Scientist: The target is Gp182: MSSEETTGMKEIALTVLGHTNFNYSYHGSLDSYVISDPDSGKIILAVARERVLDIEKDIRARRYHFEL
The starting antibody Fv is: VH: EVKLQQSGAELVKPGASVKLSCTASGFTVTDHFMHWVKQRPGQGLEWIGRINRYLNLLKYDPKFQGKATITVDMYSNIAYLRLTSLTSEDTAVYYCGRVESDSDGNLWGAGTTVTVSS VL: DIELTQSPSSVPVTLGESVSISCRSSTSVPLYYGKSTLYWFLQRPGQSPQLLIYYASNRLSGVSDRFSGSGSGTDFTLRISRVEAGDFGVYYCLQRYGQLSTFGSGTKLEIK

Here is the predicted structure of the unmutated complex.
């Protein structure tokens, strides 16, 4: 994961899940970044790699309206 | 013009199921968190849960786990609330909402009344 | 279990007076970039709820500056100055905690 993509995934986690304490990984077969529970390994959220920076940018600009 | 149109009132028997609809116009329902809220006659608001189909996120208040099922259909642009094993406790008005903290965001349906009669 | 307790449960108010409504959370309200994820709604008689205040103190666009939110941690207040006819109804606080939202018990503002 690039430094920018890691930052974008943590921004998404903070906004929609309320904190950043998750496992972050890249799954090549899905071309996606995955947020999973650090204890159970359950996948919580998957975001396509091509969309991570755009979603993070929209969260910062409030275009995705994820705050509630 | 953005709006949410909720389905009409339901009169149902105990033990049945009902599926309420919330049709979005002027925006894509799957791009937002869509909320469902319950209000029993003369009582306060209870948050049921929310869904964001775009992020594949779905959360219920523990009180409604097993009672309520929230879905969206991107082709029809409708959010749904299904209630099962109905009892008199389920008699209420049910609201759908798109609630956002900046710009245009305070959009609610008019509510759907569900009456469970024995 | 998160509980939001509002006080008073109802308050009769004369037009032009000011009133304060309290919301107390059983747990500390989380922060999002330093702002409490605590919200205020108004439900007028026969209407759907509407958001007034987000992040404890920010007014939604179009909300009168007669409405003022404050507080942190577990104690929050909504103040309404110079109460007008359109202000009557039931006020709810709401807390977001992770993916969960919880409404407060409600405060009815009614004409005296």
């Amino acid at each position: 994961m690039s430094s920018e993509e890691t930052t974008g995934m943590k921004e998404i986690a903070l906004t929609v899940l309320g904190h950043t304490n998750f496992n972050y990984s890249y799954h090549g077969s899905l071309d996606s970044y995955v947020i999973s529970d650090p204890d159970s390994g359950k996948i919580i959220l998957a975001v396509a790699r091509e969309r991570v920076l755009d979603i993070e940018k929209d969260i910062r600009a409030r275009r995705y309206h994820f705050e509630l | 013009e953005v709006k949410l149109q909720q389905s009409g009132a339901e009169l149902v028997k105990p033990g049945a199921s009902v599926k309420l609809s919330c049709t979005a116009s002027g925006f894509t329902v799957t791009d937002h968190f869509m909320h469902w809220v319950k209000q029993r006659p003369g009582q306060g608001l209870e948050w049921i849960g929310r869904i964001n189909r775009y992020l594949n996120l779905l959360k219920y208040d523990p009180k409604f786990q097993g009672k309520a099922t929230i879905t969206v259909d991107m082709y029809s642009n409708i959010a749904y609330l299904r209630l099962t094993s109905l009892t008199s406790e389920d008699t209420a008005v049910y609201y759908c909402g798109r609630v956002e903290s900046d710009s245009d965001g305070n959009l609610w349906g008019a509510g759907t009344t569900v009456t469970v009669s024995s | 279990d998160i509980e939001l307790t509002q006080s008073p449960s109802s308050v009769p108010v004369t037009l032009g007076e000011s009133v304060s409504i309290s919301c107390r959370s059983s747990t500390s309200v989380p922060l999002y970039y330093g702002k409490s994820t605590l919200y205020w709604f108004l439900q007028r008689p026969g209407q759907s709820p509407q958001l007034l205040i987000y992040y404890a103190s920010n007014r939604l666009s179009g909300v009168s500056d007669r409405f003022s939110g404050s507080g942190s941690g577990t104690d929050f207040t909504l103040r309404i100055s110079r109460v007008e006819a359109g202000d009557f109804g039931v006020y709810y606080c709401l807390q977001r905690y992770g993916q969960l939202s919880t409404f407060g018990s409600g405060t009815k503002l009614e004409i005296k």
Where do they meet?

Colleague: The site spans helical residues around Val16 and Ile55, a strand at Leu45, and the tail ending in Phe66, Glu67 and Leu68. Numbering is sequential along each chain; H: and L: mark the antibody's heavy and light chains, and target residues have no prefix. All structures and binding outcomes here are computed, not measured.

Scientist: How does a variant with threonine in place of H:Phe33 and leucine in place of L:Arg96 compare with the starting design?

Colleague: It is predicted to fall far short, with no reliable pose. The phenylalanine, in CDR-H1, packs against Val16 and Phe66. The arginine, in CDR-L3, hydrogen-bonds to the backbone of Thr15, Phe66 and Glu67, which leucine's side chain cannot do. Either loss could matter.

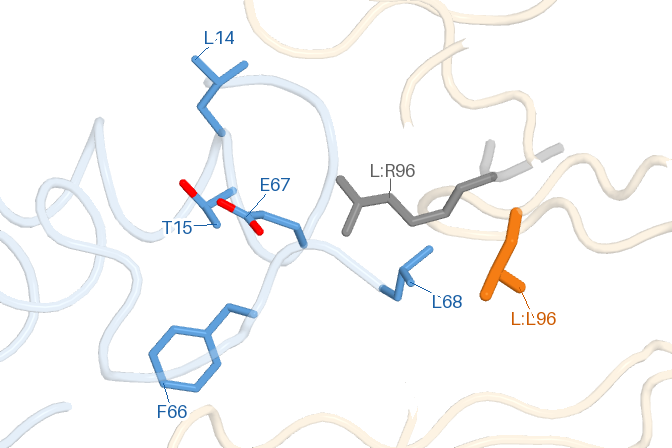
Leucine in place of L:Arg96, overlaid on the earlier pose near Thr15, Phe66 and Glu67, with the old side chain gray, the new orange and the target blue. The close-ups each come from a single predicted structure, whose polar contacts are dashed; the text counts only contacts that most of the models share.

Scientist: How is binding with arginine in place of H:Glu100, aspartate in place of H:Asn106 and arginine in place of L:Tyr54?

Colleague: Better, by prediction, so this becomes the incumbent, our best so far. The contacts don't explain why. H:Arg100 in CDR-H3 only grazes Arg63 and His65, whereas glutamate hydrogen-bonds to His65. Position H:106 makes no lasting contact, and the framework's L:Arg54 sits near the like-charged Arg62.

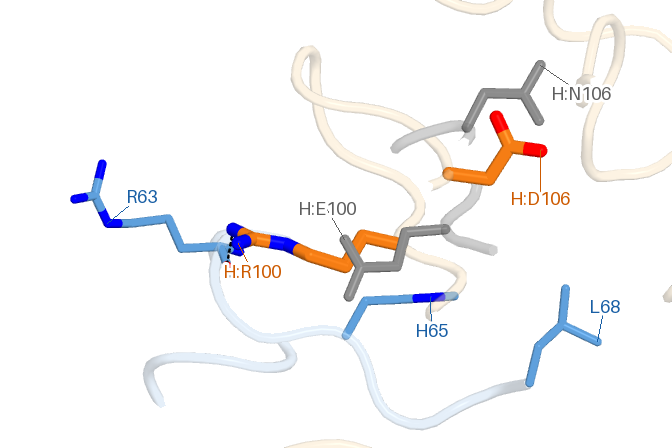
Arginine in place of H:Glu100 and aspartate in place of H:Asn106, with Arg63 and His65.

Scientist: Would aspartate in place of both H:Phe33 and L:Ser101, leucine in place of L:Tyr33 and tyrosine in place of L:Leu94 make a stronger or weaker candidate?

Colleague: Far weaker, the predictions suggest, and its placement is uncertain. Aspartate puts charge where phenylalanine meets the nonpolar Val16, Phe66 and Leu68. L:Tyr33's hydrogen bond to Glu11 also goes, and both CDR-L3 mutations may disturb the fit around Leu68.

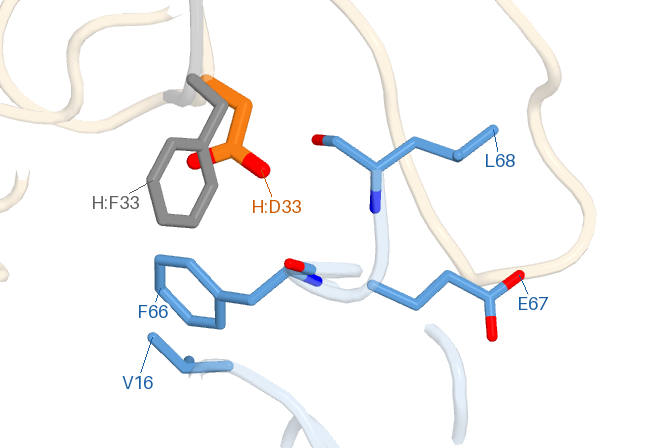
Aspartate in place of H:Phe33, overlaid on the earlier pose near Val16, Phe66 and Leu68.

Scientist: Evaluate glutamine in place of L:Arg96 with glutamate in place of L:Gly98.

Colleague: It probably underperforms the incumbent badly; no dependable pose emerges. Glutamine is polar but lacks arginine's reach and charge, which may be needed to bridge the backbone of Thr15, Val16 and Glu67. Glutamate also adds charge where glycine skims Leu17 and Gly18.

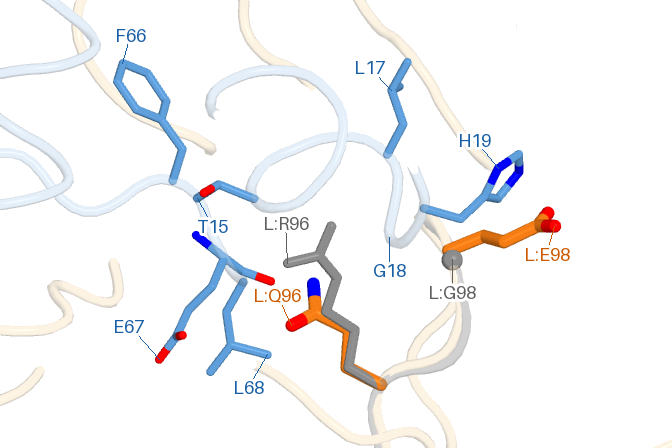
Glutamine in place of L:Arg96 and glutamate in place of L:Gly98, overlaid on the earlier pose near Thr15, Gly18 and Glu67.

Scientist: How does isoleucine in place of both H:Leu55 and H:Val99, with phenylalanine in place of L:Tyr32, compare?

Colleague: Its predicted affinity falls far short, with no settled pose. Phenylalanine lacks the hydroxyl that bonds to Thr15 from CDR-L1. The isoleucines reshape the packing against Val16 and Phe66 at H:55 and against Leu68 at H:99, so shape may matter alongside hydrophobicity.

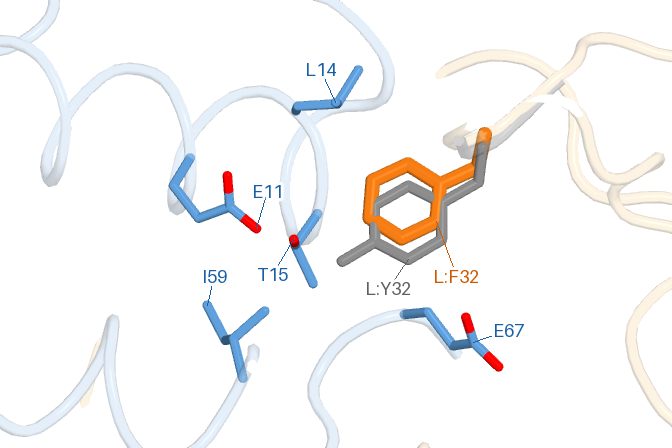
Phenylalanine in place of L:Tyr32, overlaid on the earlier pose near Leu14 and Thr15.

Scientist: How is binding with leucine in place of H:Asn52 and lysine in place of L:Tyr97?

Colleague: It is predicted to bind better and becomes the incumbent. In CDR-H2, asparagine hardly reaches Phe66, while leucine packs against that ring. H:Leu55 gains Ile55, though H:His35 loses its packing on Leu68. Neither residue at L:97 has a lasting contact, so leucine is the likelier contributor, but it isn't tested alone.

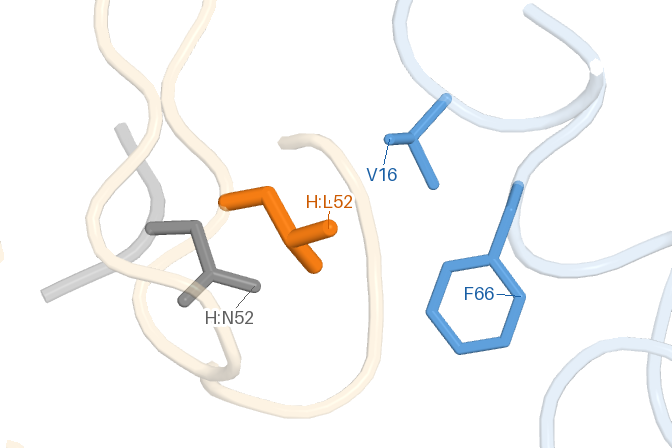
Leucine in place of H:Asn52, with Val16 and Phe66.

Scientist: Would phenylalanine in place of H:Tyr54 and leucine in place of H:Ser101 be stronger or weaker?

Colleague: Much weaker, as modelled, and without a convincing pose. Both mutations remove a hydroxyl bonded to an acid: tyrosine's to Asp58, serine's to Glu67. Keeping a ring for Ile55 and Phe66 apparently cannot compensate.

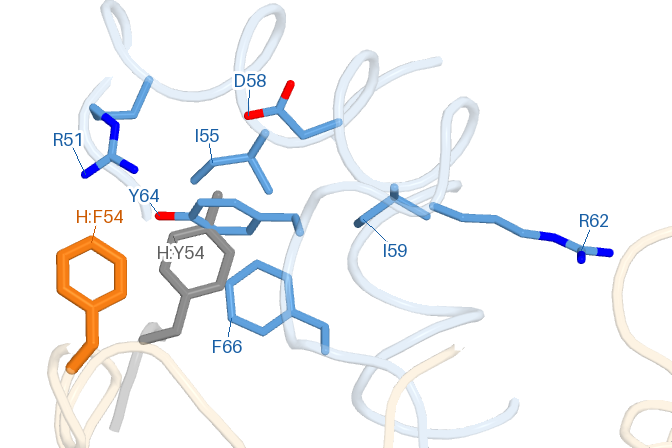
Phenylalanine in place of H:Tyr54, with Ile55, Asp58 and Phe66.

Scientist: Evaluate aspartate in place of H:His32, glycine in place of H:Tyr54, isoleucine in place of L:Tyr32 and serine in place of L:Tyr55.

Colleague: It probably underperforms by a wide margin. The three tyrosines take with them hydrogen bonds to Asp58, Arg63 and Glu67, respectively, and the packing of H:32 on His65 goes too. Isoleucine still meets Leu14, and CDR-H3 gains backbone bonds to His65 and Glu67, but these seem insufficient.

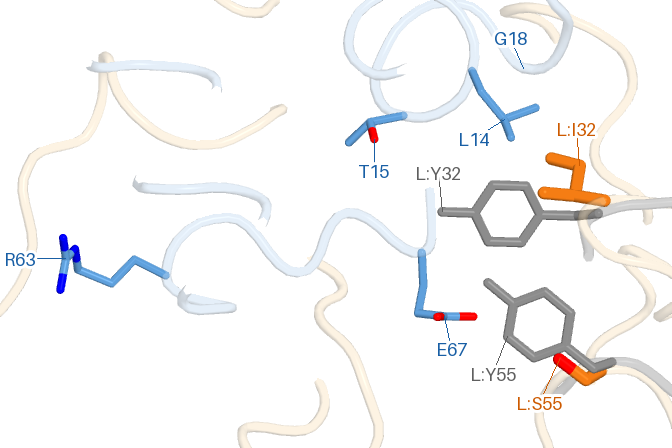
Isoleucine in place of L:Tyr32 and serine in place of L:Tyr55, with Leu14, Arg63 and Glu67.

Scientist: How does phenylalanine in place of H:Leu55, serine in place of H:Arg100, aspartate in place of L:Tyr32 and isoleucine in place of L:Arg96 compare?

Colleague: It is expected to fall far short, and its pose is unresolved. Aspartate brings negative charge near Glu67, while isoleucine gives up arginine's backbone bonds. Serine may not reach His65, which H:Arg100 now hydrogen-bonds, and phenylalanine may crowd Val16 and Ile55.

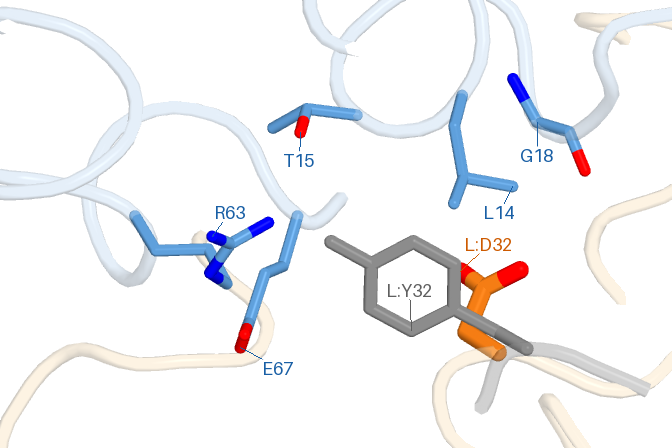
Aspartate in place of L:Tyr32, overlaid on the earlier pose near Leu14, Arg63 and Glu67.

Scientist: How is binding with asparagine in place of H:Leu52, aspartate in place of H:Tyr54 and serine in place of H:Arg100?

Colleague: Far worse in the prediction, with no trustworthy pose. The first two remove nonpolar cover from Phe66, and aspartate could repel Asp58. The arginine that bonds to His65 is gone as well.

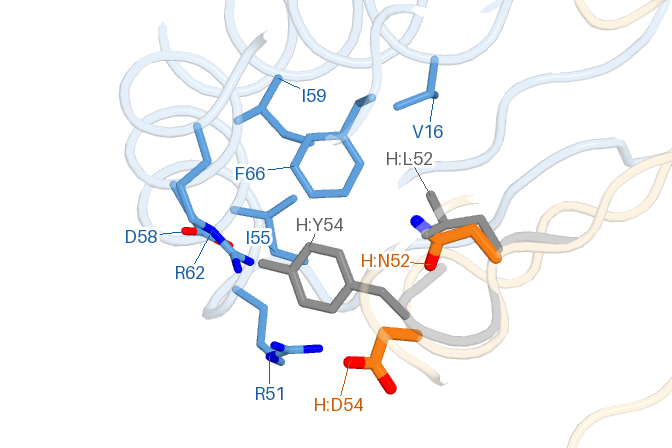
Aspartate in place of H:Tyr54 and asparagine in place of H:Leu52, overlaid on the earlier pose near Asp58 and Phe66.

Scientist: Would leucine in place of L:Tyr32 and threonine in place of L:Tyr39 be stronger or weaker?

Colleague: Weaker, the modelling suggests. Leucine keeps Leu14 but loses Thr15, Arg63 and Glu67. Threonine no longer reaches Leu68, which also loses contacts with H:Phe33 and H:His35. Both CDR-L1 positions may need a large ring.

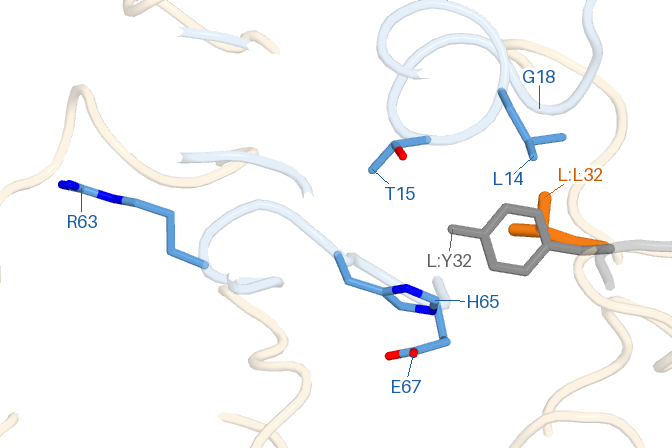
Leucine in place of L:Tyr32, with Leu14, Gly18 and Arg63.

Scientist: Evaluate tryptophan in place of L:Tyr39, with leucine in place of each of H:His32, L:Tyr55 and L:Gly98.

Colleague: It probably outperforms the incumbent, and replaces it. Tryptophan's broader ring covers Glu67 as well as Leu68. L:Leu98 reaches His19, L:Leu55 in CDR-L2 trades a hydrogen bond to Glu67 for packing, and H:Leu32 only brushes His65. CDR-H2 gains packing on Val16 and Leu45 but loses some other contacts. This variant alone cannot apportion the credit.

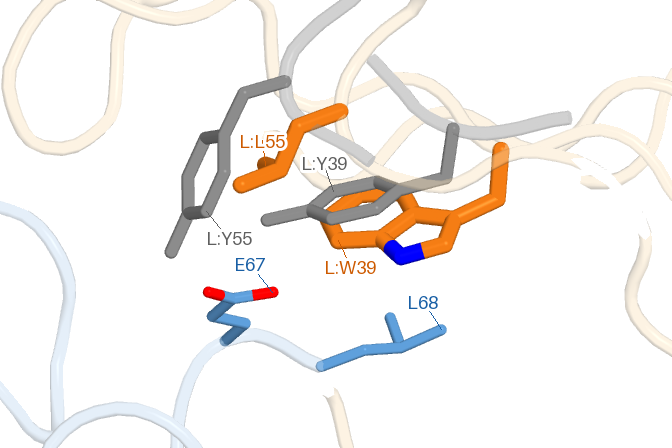
Tryptophan in place of L:Tyr39 and leucine in place of L:Tyr55, with Glu67 and Leu68.

Scientist: How does asparagine in place of H:Leu55, with proline in place of both H:Ser101 and L:Leu94, compare?

Colleague: It is predicted to fall far short, with no credible pose. Polar asparagine seems ill suited to Val16, Leu45 and Ile55. The prolines remove serine's bonds to Tyr64 and Glu67 and leucine's packing on Leu68, and may distort their loops.

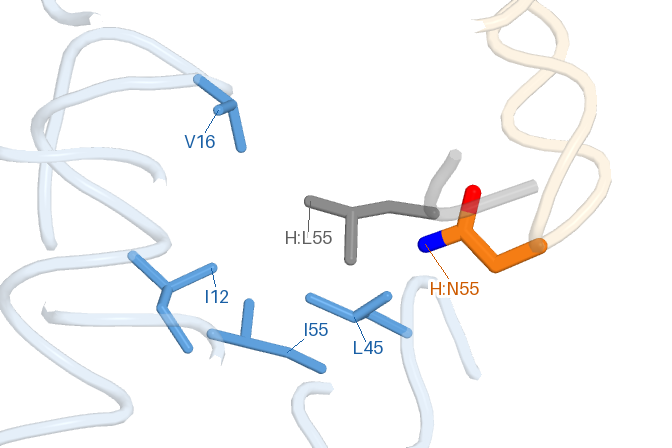
Asparagine in place of H:Leu55, overlaid on the earlier pose near Val16, Leu45 and Ile55.

Scientist: How is binding with tyrosine in place of L:Leu55 and glycine in place of L:Leu98?

Colleague: Comparable, by prediction, so the incumbent stays. Tyrosine regains its bond to Glu67, while glycine gives up His19. Since undoing these two changes little, the earlier gain likely comes from L:Trp39, H:Leu32 or both.

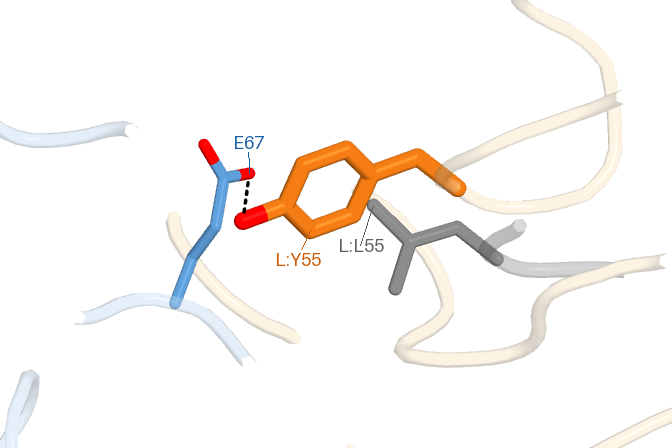
Tyrosine in place of L:Leu55, with Glu67.

Scientist: Would leucine in place of H:Tyr54, arginine in place of H:Leu57, threonine in place of H:Ser101 and isoleucine in place of L:Leu55 be stronger or weaker?

Colleague: Far weaker, as computed, with its placement unclear. Arginine brings charge to the greasy patch of Val16, Leu17, Ile44 and Leu45, and leucine cannot bond to Asp58. The branching of threonine and isoleucine may also fit poorly around Glu67.

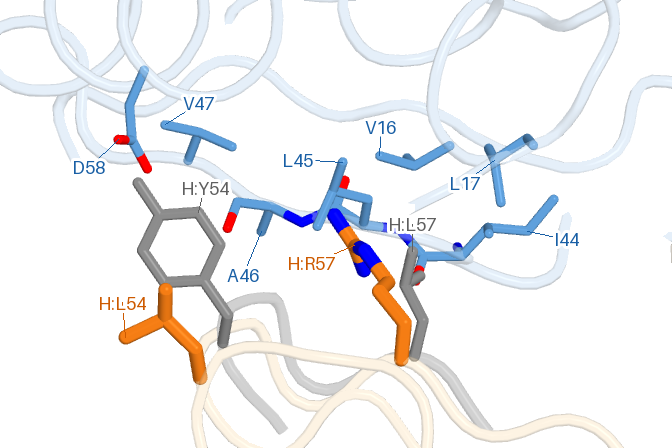
Arginine in place of H:Leu57 and leucine in place of H:Tyr54, overlaid on the earlier pose near Leu17, Leu45 and Asp58.

Scientist: Evaluate glutamate in place of H:Phe33, methionine in place of H:Leu55, asparagine in place of L:Arg54 and threonine in place of L:Leu98.

Colleague: It probably underperforms greatly, and no firm pose appears. Glutamate sets charge against Phe66 and Leu68, and asparagine removes the salt bridge L:Arg54 now makes with Glu67. Methionine and threonine alter side chains facing Leu45 and His19, respectively, but their share is unknown.

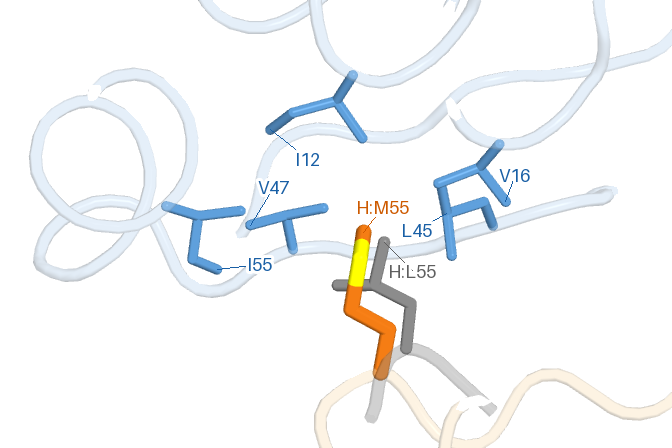
Methionine in place of H:Leu55, overlaid on the earlier pose near Val16, Leu45 and Ile55.

Scientist: Which design is best overall?

Colleague: The incumbent, carrying H:Leu32, H:Leu52, H:Arg100, H:Asp106, L:Trp39, L:Arg54, L:Leu55, L:Lys97 and L:Leu98. It is predicted to bind far better than the start, with a confidently modelled interface: VH: EVKLQQSGAELVKPGASVKLSCTASGFTVTDLFMHWVKQRPGQGLEWIGRILRYLNLLKYDPKFQGKATITVDMYSNIAYLRLTSLTSEDTAVYYCGRVRSDSDGDLWGAGTTVTVSS VL: DIELTQSPSSVPVTLGESVSISCRSSTSVPLYYGKSTLWWFLQRPGQSPQLLIRLASNRLSGVSDRFSGSGSGTDFTLRISRVEAGDFGVYYCLQRKLQLSTFGSGTKLEIK

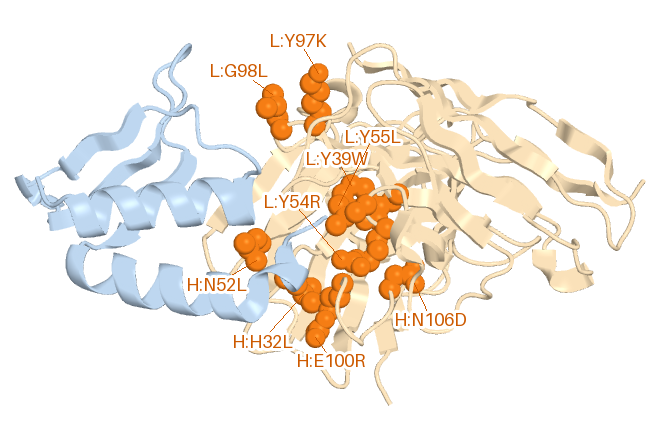
The final complex, with the target pale blue, the binder pale orange and side chains that differ from the start as orange spheres.

Scientist: What does this target want from a binder?

Colleague: The predictions favor leucines at H:52, H:55 and H:57 over the nonpolar surface around Val16, Leu45 and Phe66, and large rings at H:33 and L:39 around Leu68. They favor hydrogen-bonding side chains around that core: H:Tyr54 for Asp58, L:Tyr32 for Thr15, H:Arg100 for His65, and H:Ser101, L:Arg54 and L:Arg96 for Glu67. Positions L:55 and L:98 allow some latitude. They disfavor putting charge on the nonpolar patches, stripping those hydroxyls or replacing L:Arg96, though each of these lessons is inferred from mutations made in combination.